Engineer: The target is a transposase IS200-like domain-containing protein from Chloroflexota: MARRNISFLPNQYYHVYNRGANRADIFRNDKDYVFLLKQVKEHLEEYAITVIAYCLMSNHYHFLLRQNAEAKINDFMQKVFFIYSSSFNTIHNRSGTLFEGPFRAIWVDKTEYALHVCRYIHRNPLEAKMVIRPEQWHYSNYQEFIGMRNGTLVDRDFVNQHFASPKAYEDFVMNYVPPEKTQKVLRHYLFLD

The starting binder is a nanobody, with residues numbered sequentially along each chain: EVQLVESGGGLVQAGGSLRLSCAASGFLFSDMAIDWYRQAPGKQRVVVASILSDGEQLYSNSVKGRFTISRDNAKNTVYLQMNSLKPEDTAVYYCAAFRRRNYGKAKTYWGQGTQVTVSS

Analyst: Every structure and binding effect here is a computer prediction, not a measurement.

Engineer: Would T108E, in CDR3, likely compromise the binder's hold on the target?

Analyst: Yes, the predicted hold is far weaker, so T108 stays. The threonine hydrogen-bonds to target H138 and rests against it. With the longer, charged glutamate, the binder has no reliable placement, which leaves the cause unclear.

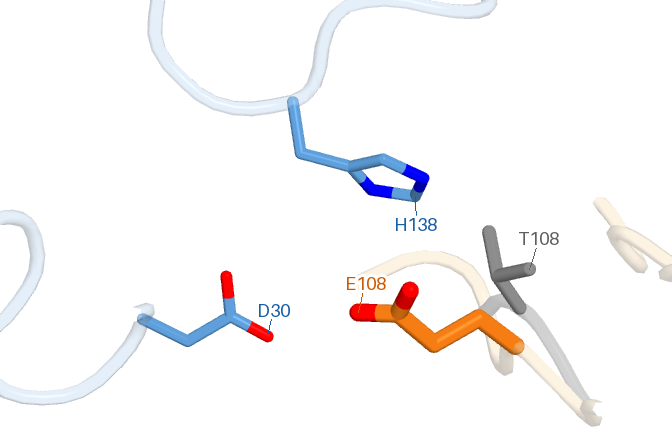
T108E near target D30 and H138, with the old side chain gray, the new one orange and target residues blue. These views use one predicted model apiece and draw its polar contacts as dashes; the text follows the consensus of the predictions, so the two can differ.

Engineer: Is the A106V variant, also in CDR3, predicted to bind more strongly?

Analyst: No, it appears to bind more weakly. The alanine lies against target M148 and R149. The variant's binding position is uncertain, but a branched side chain may fit poorly where a methyl group sat.

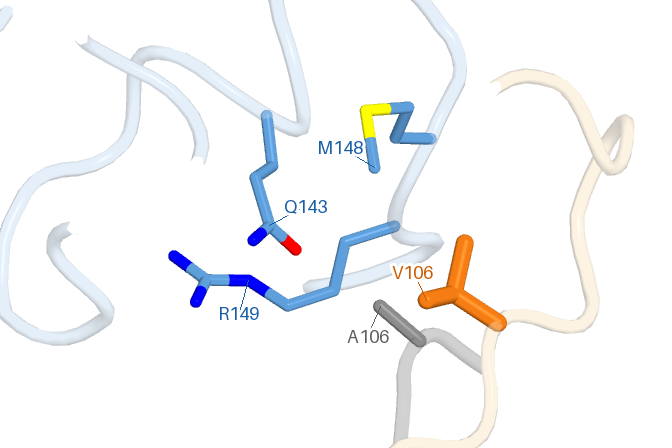
A106V beside target Q143, M148 and R149.

Engineer: Where does R100Y, in the same loop, land relative to the working design?

Analyst: Far below it in the predictions. The arginine forms salt bridges with target E135 and E170 and touches M148, despite the nearby positive charge of target R133. Tyrosine yields no dependable pose, plausibly because it cannot supply those charge pairs.

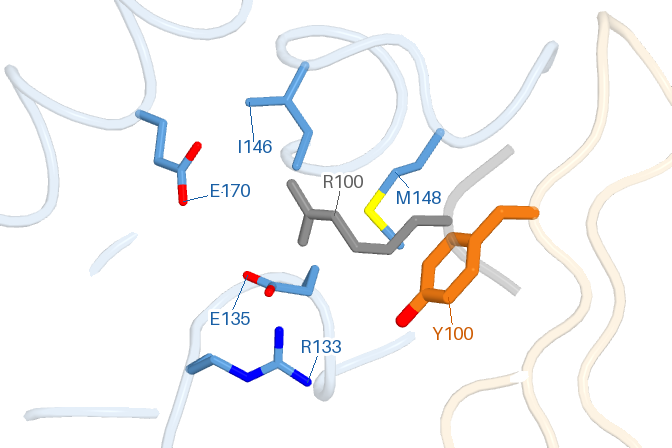
R100Y among target R133, E135, M148 and E170.

Engineer: Would S50T, in CDR2, likely loosen the hold?

Analyst: Unlikely; the predicted hold stays about the same, and S50 remains. Serine and threonine both hydrogen-bond to target Q136, so the added methyl seems tolerated without contributing much.

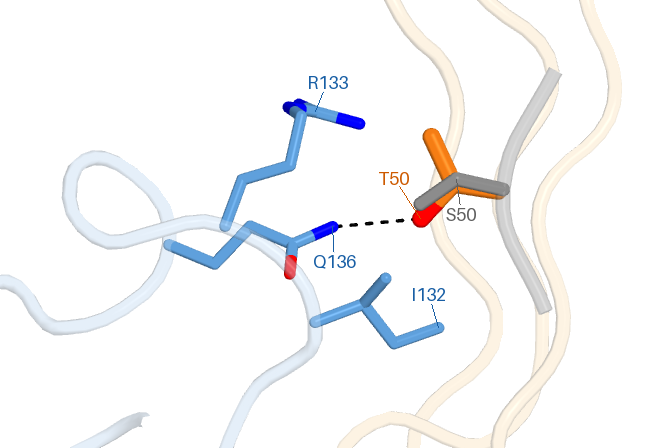
S50T near target I132, R133 and Q136.

Engineer: Is R100L predicted to bind more strongly?

Analyst: No, it appears to bind more weakly. Leucine offers a hydrocarbon surface but no charge to pair with target E135 or E170. The variant cannot be placed with confidence, so blaming the missing salt bridges is an inference.

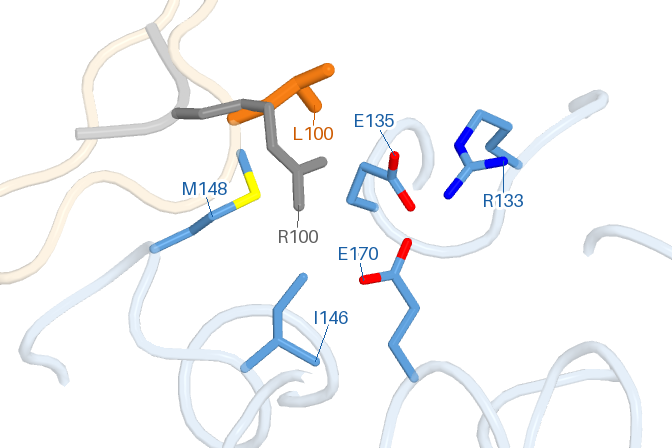
R100L among target R133, E135, M148 and E170.

Engineer: Where does Y59S, in CDR2, land?

Analyst: On par in predicted binding, so Y59 stays. Both residues only graze target I132, which suggests that the aromatic ring does little at the interface.

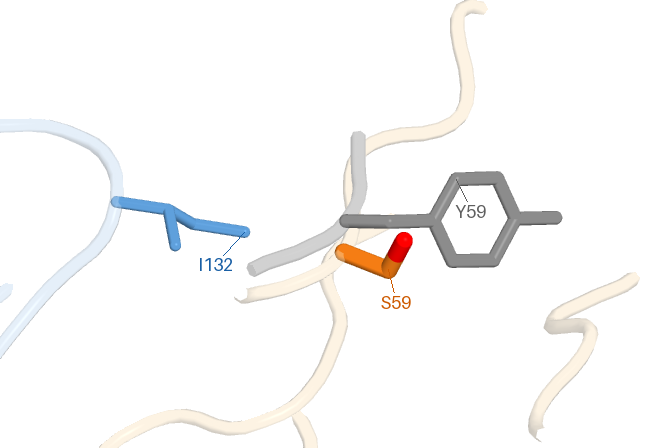
Y59S beside target I132.

Engineer: Would K105L, in CDR3, likely compromise the hold?

Analyst: Unlikely; the hold is predicted to tighten, and the edit enters the working design. Lysine only brushes target M148 and N150, whereas leucine settles against N150. A compact, uncharged side chain may sit more snugly on this target loop than a long, flexible one.

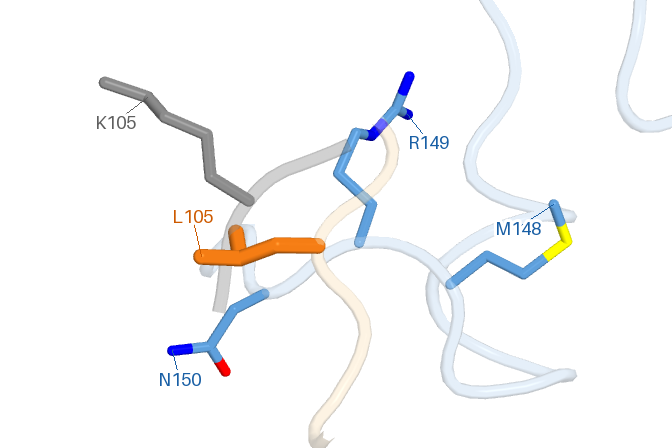
K105L alongside target M148, R149 and N150.

Engineer: Is Q57T, in CDR2, predicted to strengthen binding?

Analyst: No, binding appears weaker, and Q57 stays. Neither residue keeps a consistent contact with the target, so the contacts do not explain this step.

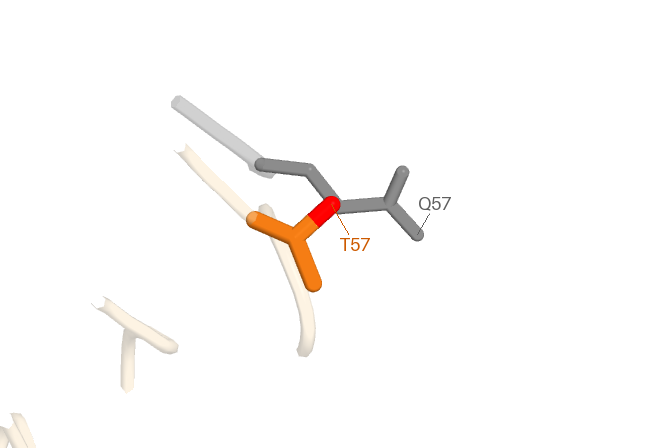
Q57T, with no target residue close enough to draw.

Engineer: Where does G104Q, in CDR3, land relative to the working design?

Analyst: Above it in the predictions, so it is carried forward. Like glycine, glutamine only skims target G147 and M148. The changes lie elsewhere: binder Y103 now rests against target P166 and K167 and hydrogen-bonds to E170, while binder A106 loses its packing against target M148. Replacing the flexible glycine may favor a loop shape that brings the tyrosine to that target helix.

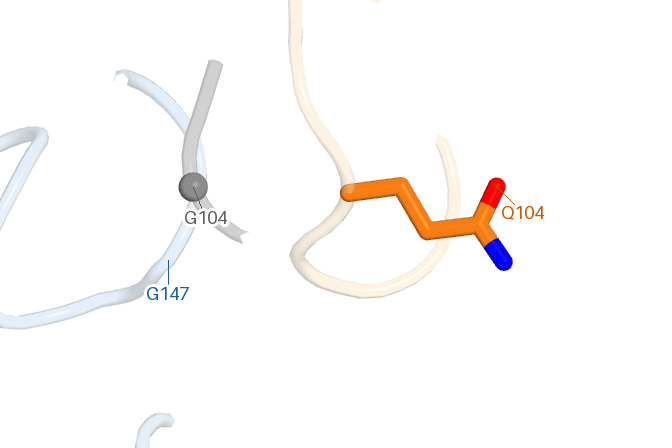
G104Q near target G147, with the old binder laid onto the new pose.

Engineer: Would F98I, in CDR3, likely weaken the hold?

Analyst: Unlikely; the modelled hold tightens, and I98 is kept. Phenylalanine touches target E135 and M148, while isoleucine retains only M148. An aliphatic side chain suits methionine, and removing the bulky ring from beside the charged glutamate may also help.

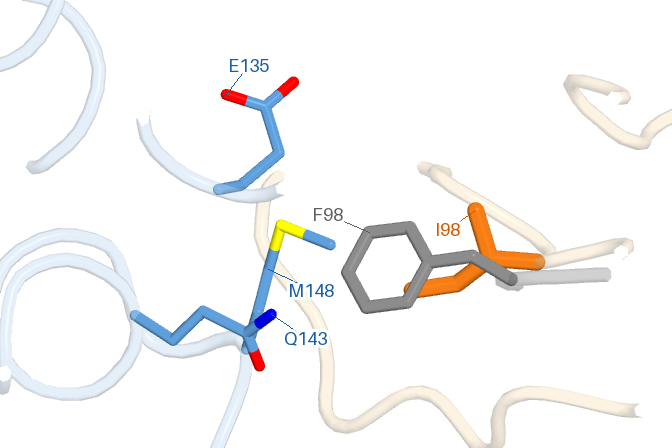
F98I near target E135, Q143 and M148.

Engineer: Is the T108R variant predicted to bind more strongly?

Analyst: No, it appears to bind more weakly and is dropped. In the current working design, threonine hardly reaches target H138. Arginine instead hydrogen-bonds to the backbone of target E135, but its length or positive charge may cost more than that bond returns.

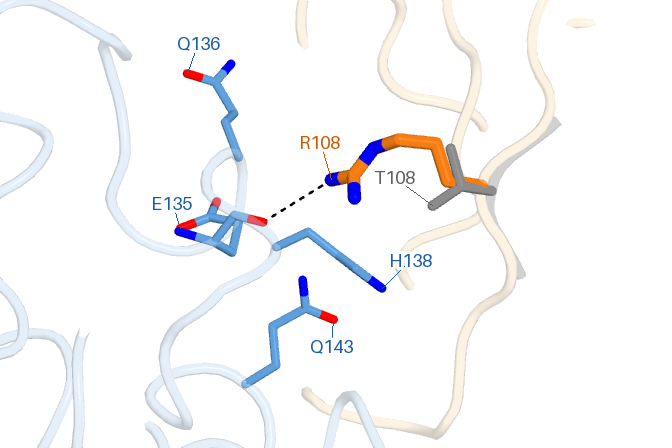
T108R among target E135, Q136, H138 and Q143.

Engineer: Where does T108E land when made on the current working design?

Analyst: Above it in predicted binding, so E108 is adopted. Glutamate turns threonine's marginal contact with target H138 into a hydrogen bond and close packing, and a carboxylate is a natural acceptor for a histidine NH. The same edit fares far worse on the starting design. K105L/G104Q/F98I may have changed how CDR3 presents this position, though none of those edits can be singled out.

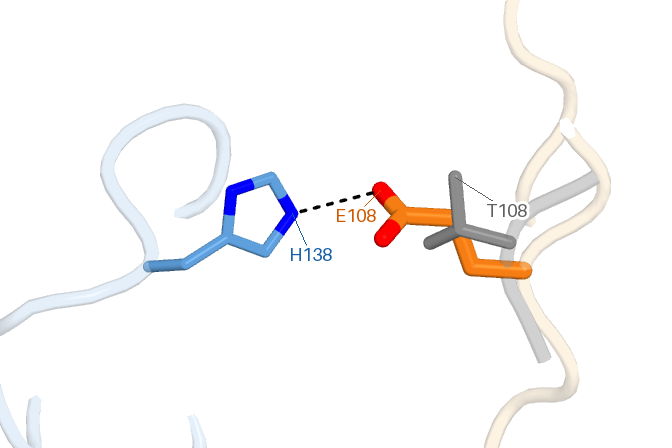
T108E beside target H138.

Engineer: Would R100F likely compromise the hold?

Analyst: Yes, the predicted loss is large. Arginine still lies against target E135 and forms a salt bridge with it, while phenylalanine gives no trustworthy pose. Tyrosine, leucine and phenylalanine all lack the positive charge, which points to the charge pair as the important feature.

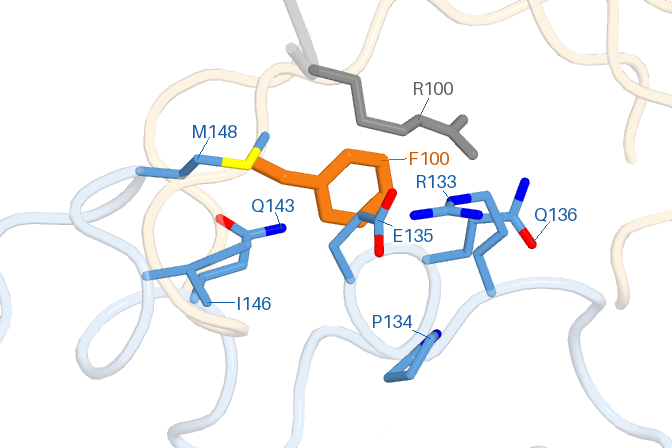
R100F near target R133, E135 and M148, with the variant laid onto the earlier design's pose.

Engineer: Is R99L, next door in CDR3, predicted to bind more strongly?

Analyst: No, it appears to bind far more weakly. Neither residue has a lasting contact with the target, but binder I98 loses its packing against target M148. R99 may therefore support the loop's shape, and it stays.

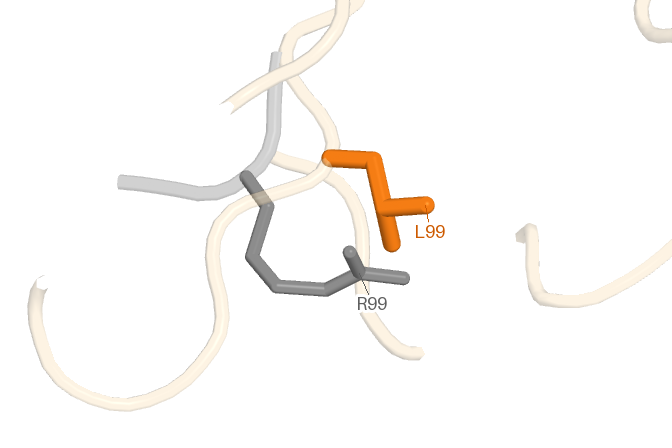
R99L, with no target residue near enough to show.

Engineer: Where does Q104L land relative to the working design?

Analyst: Far below it in the predictions. Leucine and glutamine both make only glancing contact with target G147 and M148, so direct contacts do not explain the gap. Simply replacing glycine seems insufficient, and glutamine's polarity may matter.

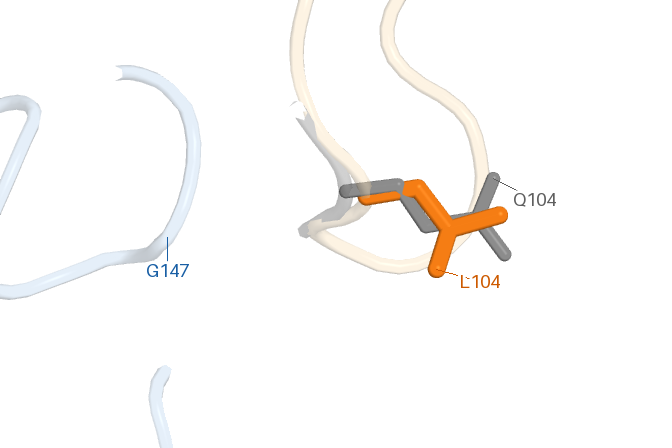
Q104L near target G147.

Engineer: Would A106W likely loosen the hold?

Analyst: Yes, the computed hold is far weaker. Alanine now shares a backbone-to-backbone hydrogen bond with target M148. Tryptophan also bonds to that backbone and presses against target M148 and R149, but its neighbors lose out. Binder Y103 stops packing against target E170, and binder L105 loses its backbone bond to target G147 and its packing against R149. The large ring probably displaces the surrounding loop.

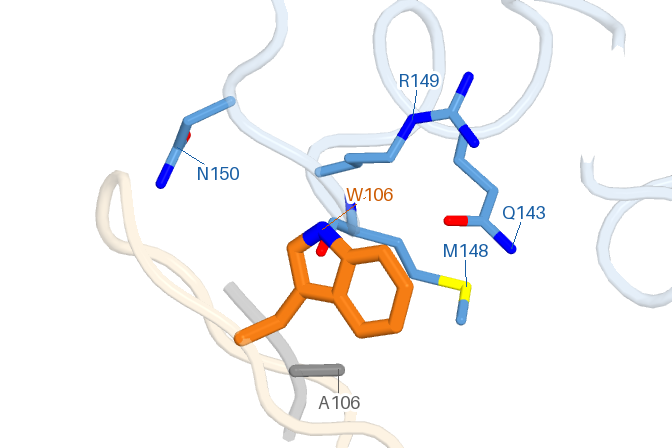
A106W among target Q143, M148, R149 and N150.

Engineer: Is A106I predicted to bind more strongly?

Analyst: No, it appears to bind more weakly, so A106 stays. Isoleucine leans on target M148, but the backbone hydrogen bond is gone. Together with valine and tryptophan, this suggests that a small side chain lets the loops approach closely.

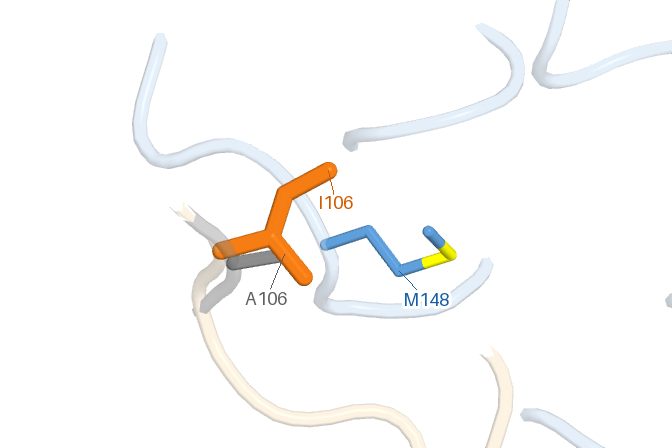
A106I beside target M148.

Engineer: Which design comes out best overall?

Analyst: The one carrying F98I/G104Q/K105L/T108E, which has a confidently modelled interface and is predicted to bind far better than the start: EVQLVESGGGLVQAGGSLRLSCAASGFLFSDMAIDWYRQAPGKQRVVVASILSDGEQLYSNSVKGRFTISRDNAKNTVYLQMNSLKPEDTAVYYCAAIRRRNYQLAKEYWGQGTQVTVSS

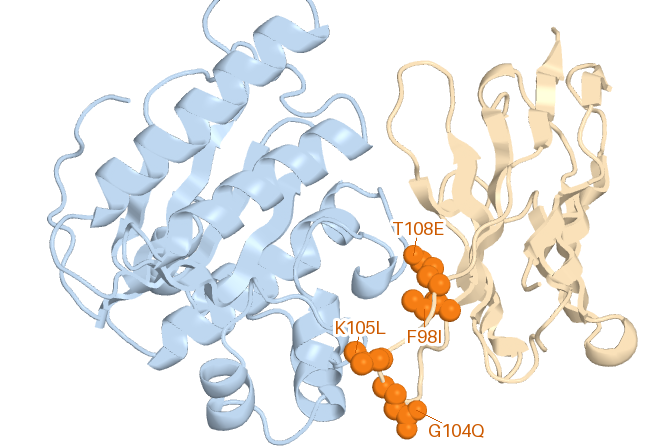
The final complex, with the target pale blue, the binder pale orange and the side chains that differ from the start as orange spheres.

Engineer: What does this target want from a binder?

Analyst: The predictions favor a binder that covers the target stretch from M130 to Q136 with its framework, CDR1 and CDR2. Binder V46, V47 and L58 supply hydrophobic packing, and V47 pairs its backbone with target M130. Polar D35, Y37 and S50 on the binder hydrogen-bond to target Q136, while binder Q44 bonds to target F27 and Y33. Of these positions only 50 is varied, and it accepts serine or threonine.

In CDR3, the predictions favor aliphatic I98 against target M148, positive R100 opposite target E135, and aromatic Y103 along the target helix bearing P166 and E170. They also favor glutamine at 104, leucine at 105 and a small alanine at 106, with the last two pairing their backbones with target G147 and M148. Binder E108 suits target H138 once the other edits are in place.

They disfavor aromatic or aliphatic replacements at 100, larger side chains at 106, leucine at 104 and arginine at 108. They also favor keeping binder Q57 and R99, since a residue with no stable target contact is not necessarily free to change.